User: The target is haloacid dehalogenase type II from Halalkalibacter oceani.

Target sequence: MNYRLVTFDVFSALANIEGTFIPILARHPQFVNQDAAAFFRMWRTKQYEYLIMLNSLQRHFLGFKEVTRRTLVHTLYAHRIDLSEHDQERLVQKWSELEFWDDARQTVEQVKEKGYTIAMLSNGGQEMLISLQNRLGVGFDYIFSAEEMGCYKPSPTVYQYAYEQAGVEKEQMLHVAGSAPDIVGAISAGIPSAWSNRLNALPIDLSYQPTYHFQRIEELLAYL

Starting minibinder: GYEEFRRMVEPDKAERIIELIKRIYMHPGEATDESYEELRDLIIDNLDDEAFEIYKRLARAAQ

Predicted complex (target, then binder):
């Protein structure tokens, strides 16, 4: 395979979002009797559900931060938790301040050192992704925000924009995803995909087979 | 108990946390956003994992 562009999902492939949020939630006094992991997983599920719905409706575009806030409010209500507006805003802002997997920085650095064009390809807002790039400490050649495109993953438009802007054929783009819906999006757009499946999530079904599937993002390097 | 907790946390911090446990969890209708935020910050800044487990037991027992 002669890839020229490697795109990285941020919120699962590079960032440890559960490891960021679950300890913070668990340590909030209003969560003392709550399952913080179950809460976060519902929040993340509702967040992605809302982003997908926006693609389908095509009438009411909302930015990633606002979707994140609305789905936090929904999840708080579903769990009967009364959290101050200040604490809600802190949780939303934390999506710009994530912890990364311990092998994320070195993997991205080595992919860049091997001569590939590297990019972020994420549903997150542009300023959020710039902040996360700075926190990771690796310069990407491109930061592709689906929010700036006016649609979200898994819309084929998101993946097509990346290879078009980088000036490569879709077969020369490898998308590194951290979640099953992102793998479905990449496959449906006809591009090669690598699933860095840290938490051993199940695929949506057997018809969506990534080109590569491994548990740690550093294992990507064996294929490049 | 509270004595076990006091041995694990700086004394002035331990007493403040205990006061907030009693205020917040015994009388939840009277707790304020400010009191929750203060306790959150005290937990984050002062409790290691072992002390945090004790805090949870105390908070649950106070309810």
């Amino acid at each position: 395979m002669n890839y020229r562009l490697v795109t990285f999902d941020v919120f699962s492939a590079l960032a440890n979002i559960e490891g960021t949020f679950i300890p913070i939630l668990a340590r909030h006094p209003q969560f003392v009797n709550q399952d913080a992991a179950a809460f976060f997983r519902m929040w993340r599920t509702k967040q992605y559900e809302y982003l997908i719905m926006l693609n389908s409706l095509q009438r009411h575009f909302l930015g990633f931060k606002e979707v994140t806030r609305r789905t936090l409010v929904h999840t708080l209500y579903a769990h009967r938790i009364d959290l101050s507006e200040h604490d809600q805003e802190r949780l939303v802002q934390k999506w710009s301040e994530l912890e990364f997997w311990d092998d994320a920085r070195q993997t991205v650095e080595q992919v860049k050192e091997k001569g590939y064009t590297i990019a972020m390809l994420s549903n997150g807002g542009q300023e959020m992704l710039i902040s996360l790039q700075n926190r990771l400490g690796v310069g990407f050649d491109y930061i592709f925000s689906a929010e700036e495109m006016g649609c979200y993953k898994p819309s084929p438009t998101v993946y097509q924009y990346a290879y078009e802007q980088a000036g490569v054929e879709k077969e020369q783009m490898l998308h590194v995803a951290g979640s099953a819906p992102d793998i479905v999006g990449a496959i449906s757009a006809g591009i090669p995909s690598a699933w860095s499946n840290r938490l051993n999530a199940l695929p949506i079904d057997l018809s969506y087979q990534p080109t590569y599937h491994f548990q740690r993002i550093e294992e990507l390097l064996a294929y490049l | 108990g509270y004595e076990e907790f006091r041995r694990m946390v700086e004394p002035d911090k331990a007493e403040r946390i205990i006061e907030l446990i009693k205020r917040i969890y015994m009388h939840p209708g009277e707790a304020t956003d400010e009191s929750y935020e203060e306790l959150r910050d005290l937990i984050i800044d002062n409790l290691d994992d072992e002390a945090f487990e004790i805090y949870k037991r105390l908070a649950r027992a106070a309810q």

Advisor: All structures and binding outcomes here are computer predictions, not measurements.

User: What happens to predicted binding if we go with Q to S at binder position 63?

Advisor: It is predicted to weaken. Q63, at the binder's C-terminus, hydrogen bonds to the target's N33. With serine, the model cannot settle on a placement for the binder, perhaps because the shorter side chain falls short of that partner. The starting design remains the current lead.

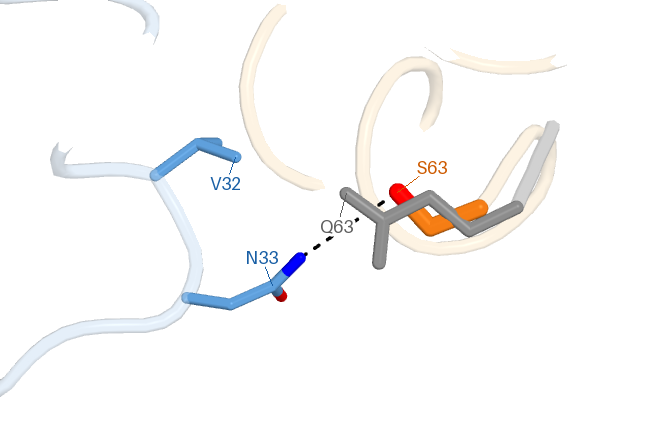
Q to S at position 63 near target V32 and N33, with the old side chain gray, the new one orange and target residues blue. Throughout, dashed lines are the polar contacts of just the one model drawn; only those that persist from model to model count as bonds in the text.

User: Does I to E at position 44 reduce the binder's predicted affinity for the target?

Advisor: No, predicted affinity seems to increase. I44, in the binder's third helix, has no lasting contact, whereas glutamate forms a salt bridge with target R90, a likely source of the gain. Binder R40 also picks up packing against target D87, I43 against P29, and L47 a backbone hydrogen bond with R27. This design becomes the current lead.

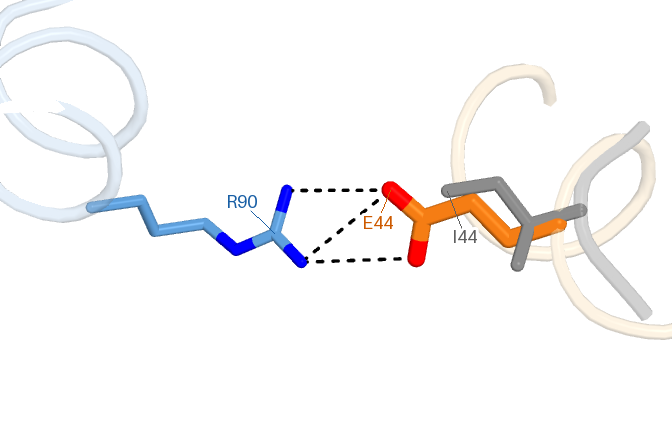
I to E at position 44, with target R90.

User: So if I introduce E to Q at position 44, does predicted binding go down?

Advisor: Yes, it is predicted to drop sharply. Glutamine has nearly the shape of glutamate but lacks the charge that pairs with target R90, and no reliable complex emerges. That suggests the charge matters, though uncharged isoleucine did allow a complex. E44 stays.

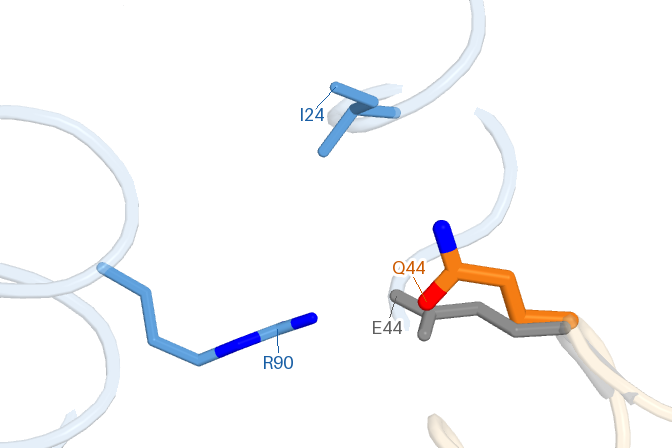
E to Q at position 44, laid onto the earlier design's pose, with target I24 and R90.

User: Should D to S at position 33 go into the affinity-maturation round?

Advisor: It's optional; predicted binding seems unaffected. Binder D33, in the third helix, rests against target S84, while serine only grazes it. Binder I43 also loses its packing on target R27. Neither contact appears essential, and the current lead keeps D33.

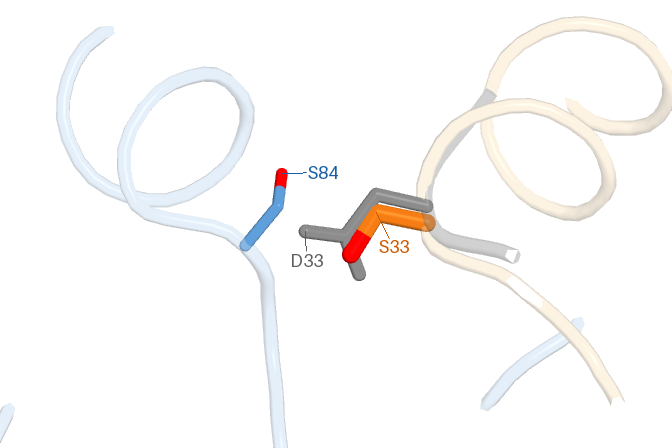
D to S at position 33, with target S84.

User: Does K to R at position 56 strengthen or weaken the modelled complex with the target?

Advisor: It strengthens the modelled complex. Both side chains, on the binder's fourth helix, are positively charged and merely brush target V32, and binder I43 stops packing against target R27. The contacts don't explain the gain, but the current lead now carries R56 alongside E44.

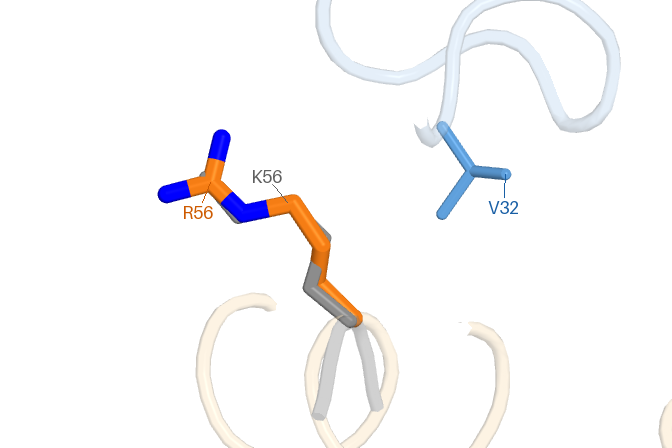
K to R at position 56, with target V32.

User: Is the variant with R to H at position 40 predicted to bind less well than the current lead?

Advisor: Yes, weaker binding is predicted. R40, in the binder's third helix, lies against target H28, P29, D87 and R90, forming a salt bridge with D87 despite the like charge of R90. Histidine retains only H28 and P29. Binder I43 gains packing and a backbone hydrogen bond with target R27, but that apparently cannot offset the shorter reach at position 40. R40 stays.

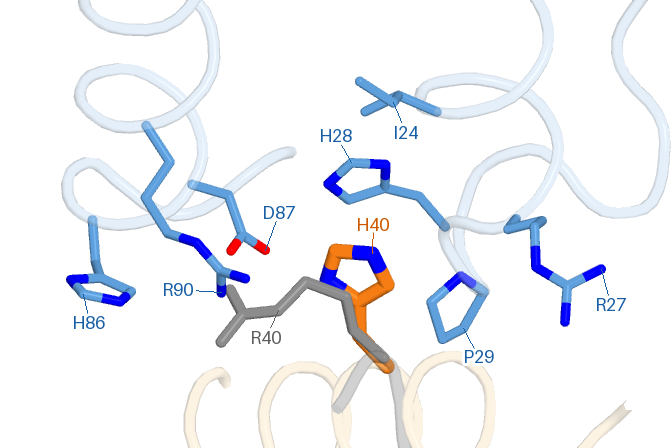
R to H at position 40, with target residues including H28, P29, D87 and R90.

User: What happens to predicted binding if we go with E to D at position 37?

Advisor: Predicted binding gets weaker. From the binder's third helix, E37 hydrogen bonds to target S84 and leans on H86, close to the negatively charged D87. Aspartate, one carbon shorter, loses both favorable contacts yet remains near D87, so it probably keeps the repulsion without the compensation. The mutation is dropped.

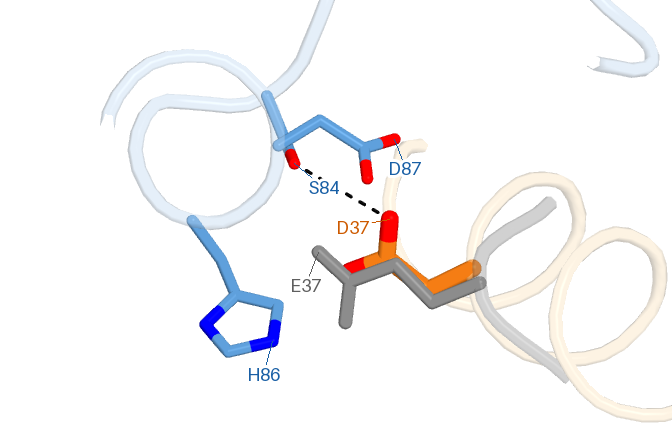
E to D at position 37, with target S84, H86 and D87.

User: Does R to P at position 60 reduce the binder's computed affinity for the target?

Advisor: Yes, predicted affinity falls steeply. R60, in the binder's fourth helix, hydrogen bonds to the backbone of target V32. Proline cannot donate that bond and tends to break helices; either could explain why no dependable binding mode is found. R60 stays.

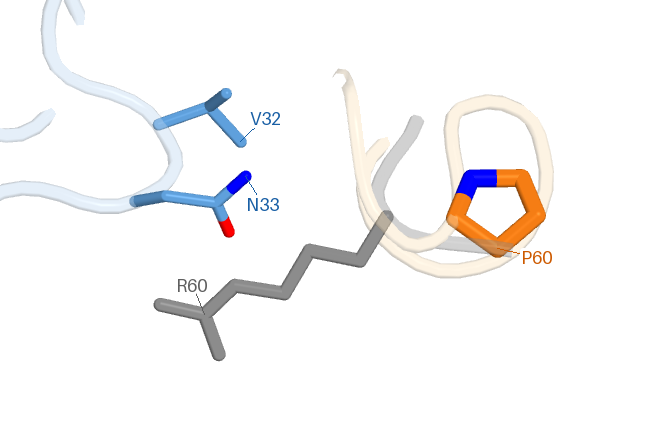
R to P at position 60, with target V32 and N33.

User: So if I introduce D to N at position 33, does predicted binding go down?

Advisor: No, it holds steady in the prediction. Asparagine sits against target S84 just as aspartate does, and binder I43 regains its packing on target R27. Together with the serine result, this suggests the position needs no negative charge. The current lead is unchanged.

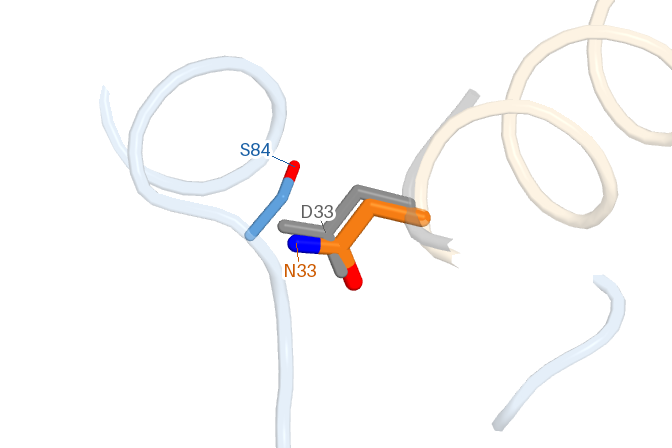
D to N at position 33, with target S84.

User: Should L to Y at position 39 go into the affinity-maturation round?

Advisor: No; it seems to undermine predicted binding severely. L39, in the binder's third helix, makes a hydrophobic contact with target P29. With tyrosine the binder's placement becomes uncertain, possibly because the larger ring and its hydroxyl don't fit the space. L39 is kept.

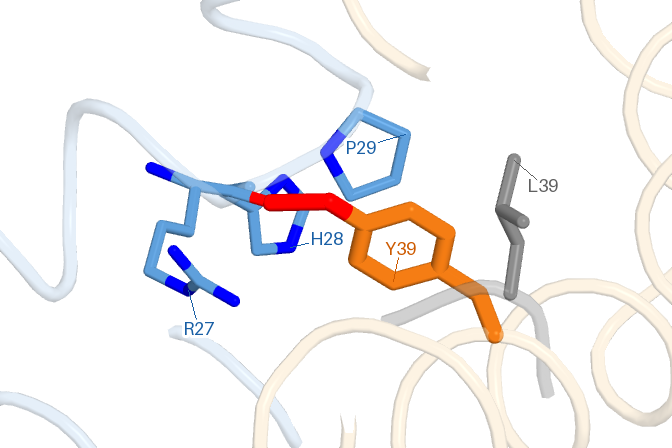
L to Y at position 39, with target R27, H28 and P29.

User: Does E to K at position 44 strengthen or weaken the modelled complex?

Advisor: It greatly weakens the predicted complex, leaving no trustworthy arrangement. Lysine replaces the salt-bridge partner of target R90 with a positive charge that would likely repel it. Of the residues tried here, only glutamate complements that arginine, and it stays.

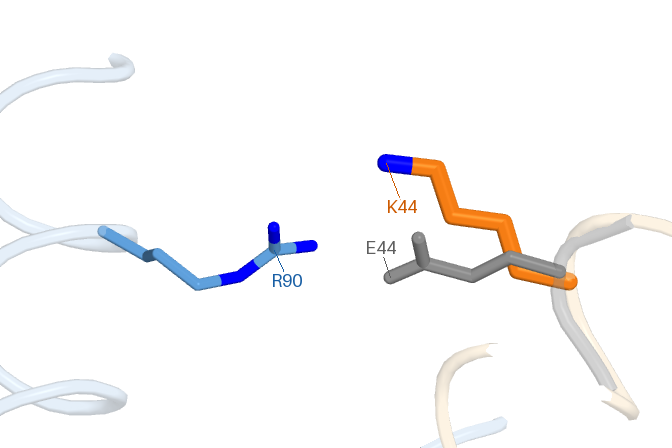
E to K at position 44, laid onto the earlier design's pose, with target R90.

User: Would the variant with A to S at position 59 be expected to bind less well than the current lead?

Advisor: Yes, weaker binding is expected. Both residues, in the binder's fourth helix, make only glancing contact with target V32, so the contacts offer no explanation. Serine is more polar and less favorable in helices, which may contribute. A59 remains.

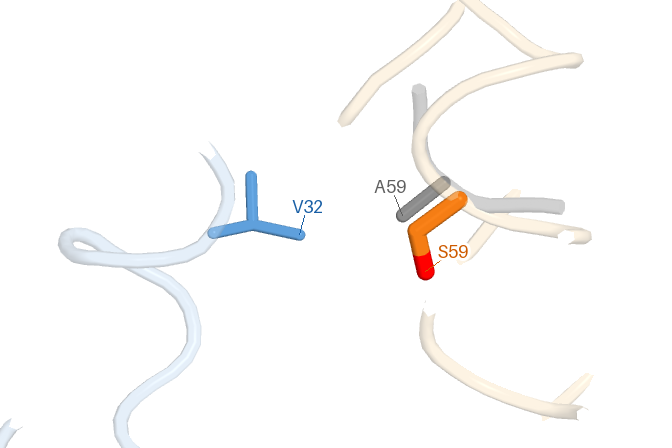
A to S at position 59, with target V32.

User: What happens to predicted binding if we go with R to W at position 40?

Advisor: It is predicted to improve. Tryptophan gives up the salt bridge with target D87 but still lies against H28, P29, D87 and R90. It also reaches I24 and L91 and hydrogen bonds to the backbone of I24. Broader hydrophobic packing and the removal of a positive charge beside R90 plausibly outweigh the loss.

Elsewhere, binder D41 gains a salt bridge with target R90, I43 packs against R27 and R60 hydrogen bonds to N33, while binder Y36 loses contact with target P29. This design becomes the current lead.

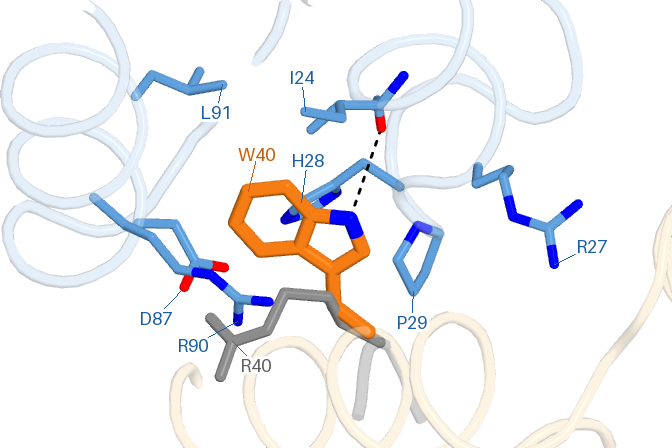
R to W at position 40, with target residues including I24, P29, D87, R90 and L91.

User: Does Q to Y at position 63 reduce the binder's predicted affinity for the target?

Advisor: Yes, predicted affinity seems to decrease. Tyrosine rests against target N33 without glutamine's hydrogen bond. Binder W40 also loses its bond to the backbone of target I24, although Y36 regains P29. With serine also faring worse, glutamine's length and amide seem to suit this spot. Q63 stays.

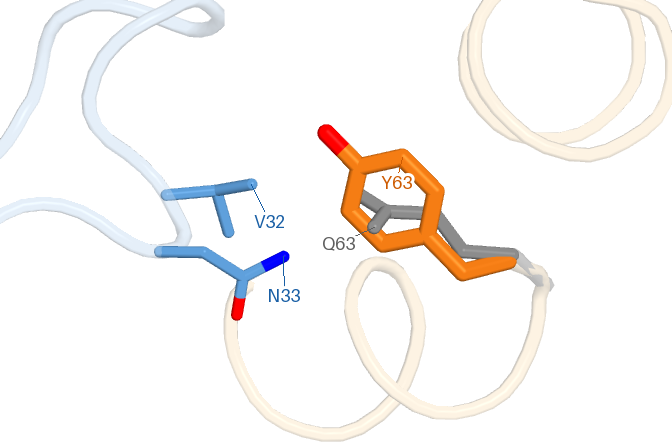
Q to Y at position 63, with target V32 and N33.

User: So if I introduce W to E at position 40, does predicted binding go down?

Advisor: Yes, it drops heavily in the prediction, and no convincing complex forms. Glutamate lacks the broad ring that spans target I24, P29 and L91, and would probably put a negative charge beside D87. W40 is retained.

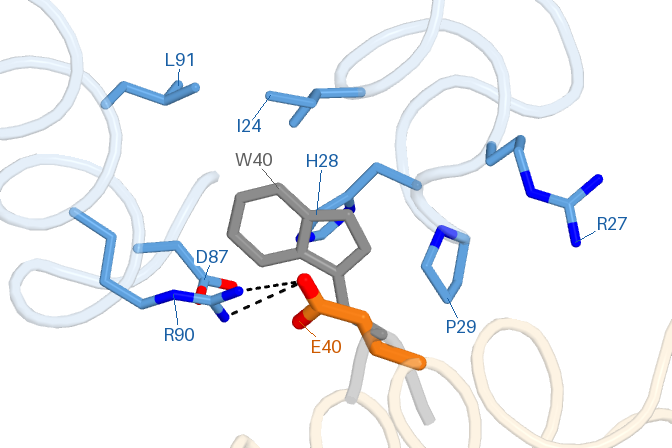
W to E at position 40, with target residues including I24, P29, D87, R90 and L91.

User: Which design is best overall, and what does this target want from a binder?

Advisor: The best combines I to E at position 44, K to R at position 56 and R to W at position 40. It has a confidently modelled interface and is predicted to bind far better than the start.

Final sequence: GYEEFRRMVEPDKAERIIELIKRIYMHPGEATDESYEELWDLIEDNLDDEAFEIYRRLARAAQ

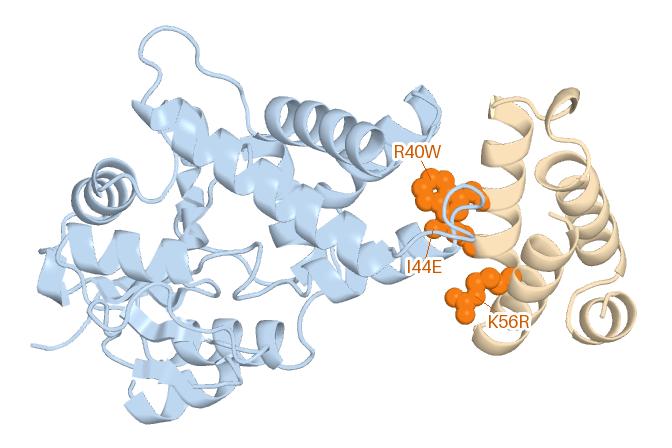
The whole final complex, with the target pale blue, the binder pale orange and side chains that differ from the start as orange spheres.

The predictions favor a large side chain at binder position 40, with tryptophan the best tried, beside leucine at 39 against target P29. They favor acidic residues near target R90: glutamate is preferred at 44, although D41 makes the steady salt bridge in the final complex. Long polar side chains suit the hydrogen-bonding sites, with binder E37 reaching target S84, R60 reaching V32 and N33, and Q63 reaching N33.

Binder Y25, Y36, I43, L47, D49 and F52 also meet the target's stretch from R27 to V32, but their preferences are untested. Position 33 accepts small polar alternatives, while R56 and A59 are favored without a clear contact explanation.

The predictions argue against histidine or glutamate at 40, removing or reversing the charge at 44, tyrosine at 39, shortening 37, proline at 60, and serine or tyrosine at 63.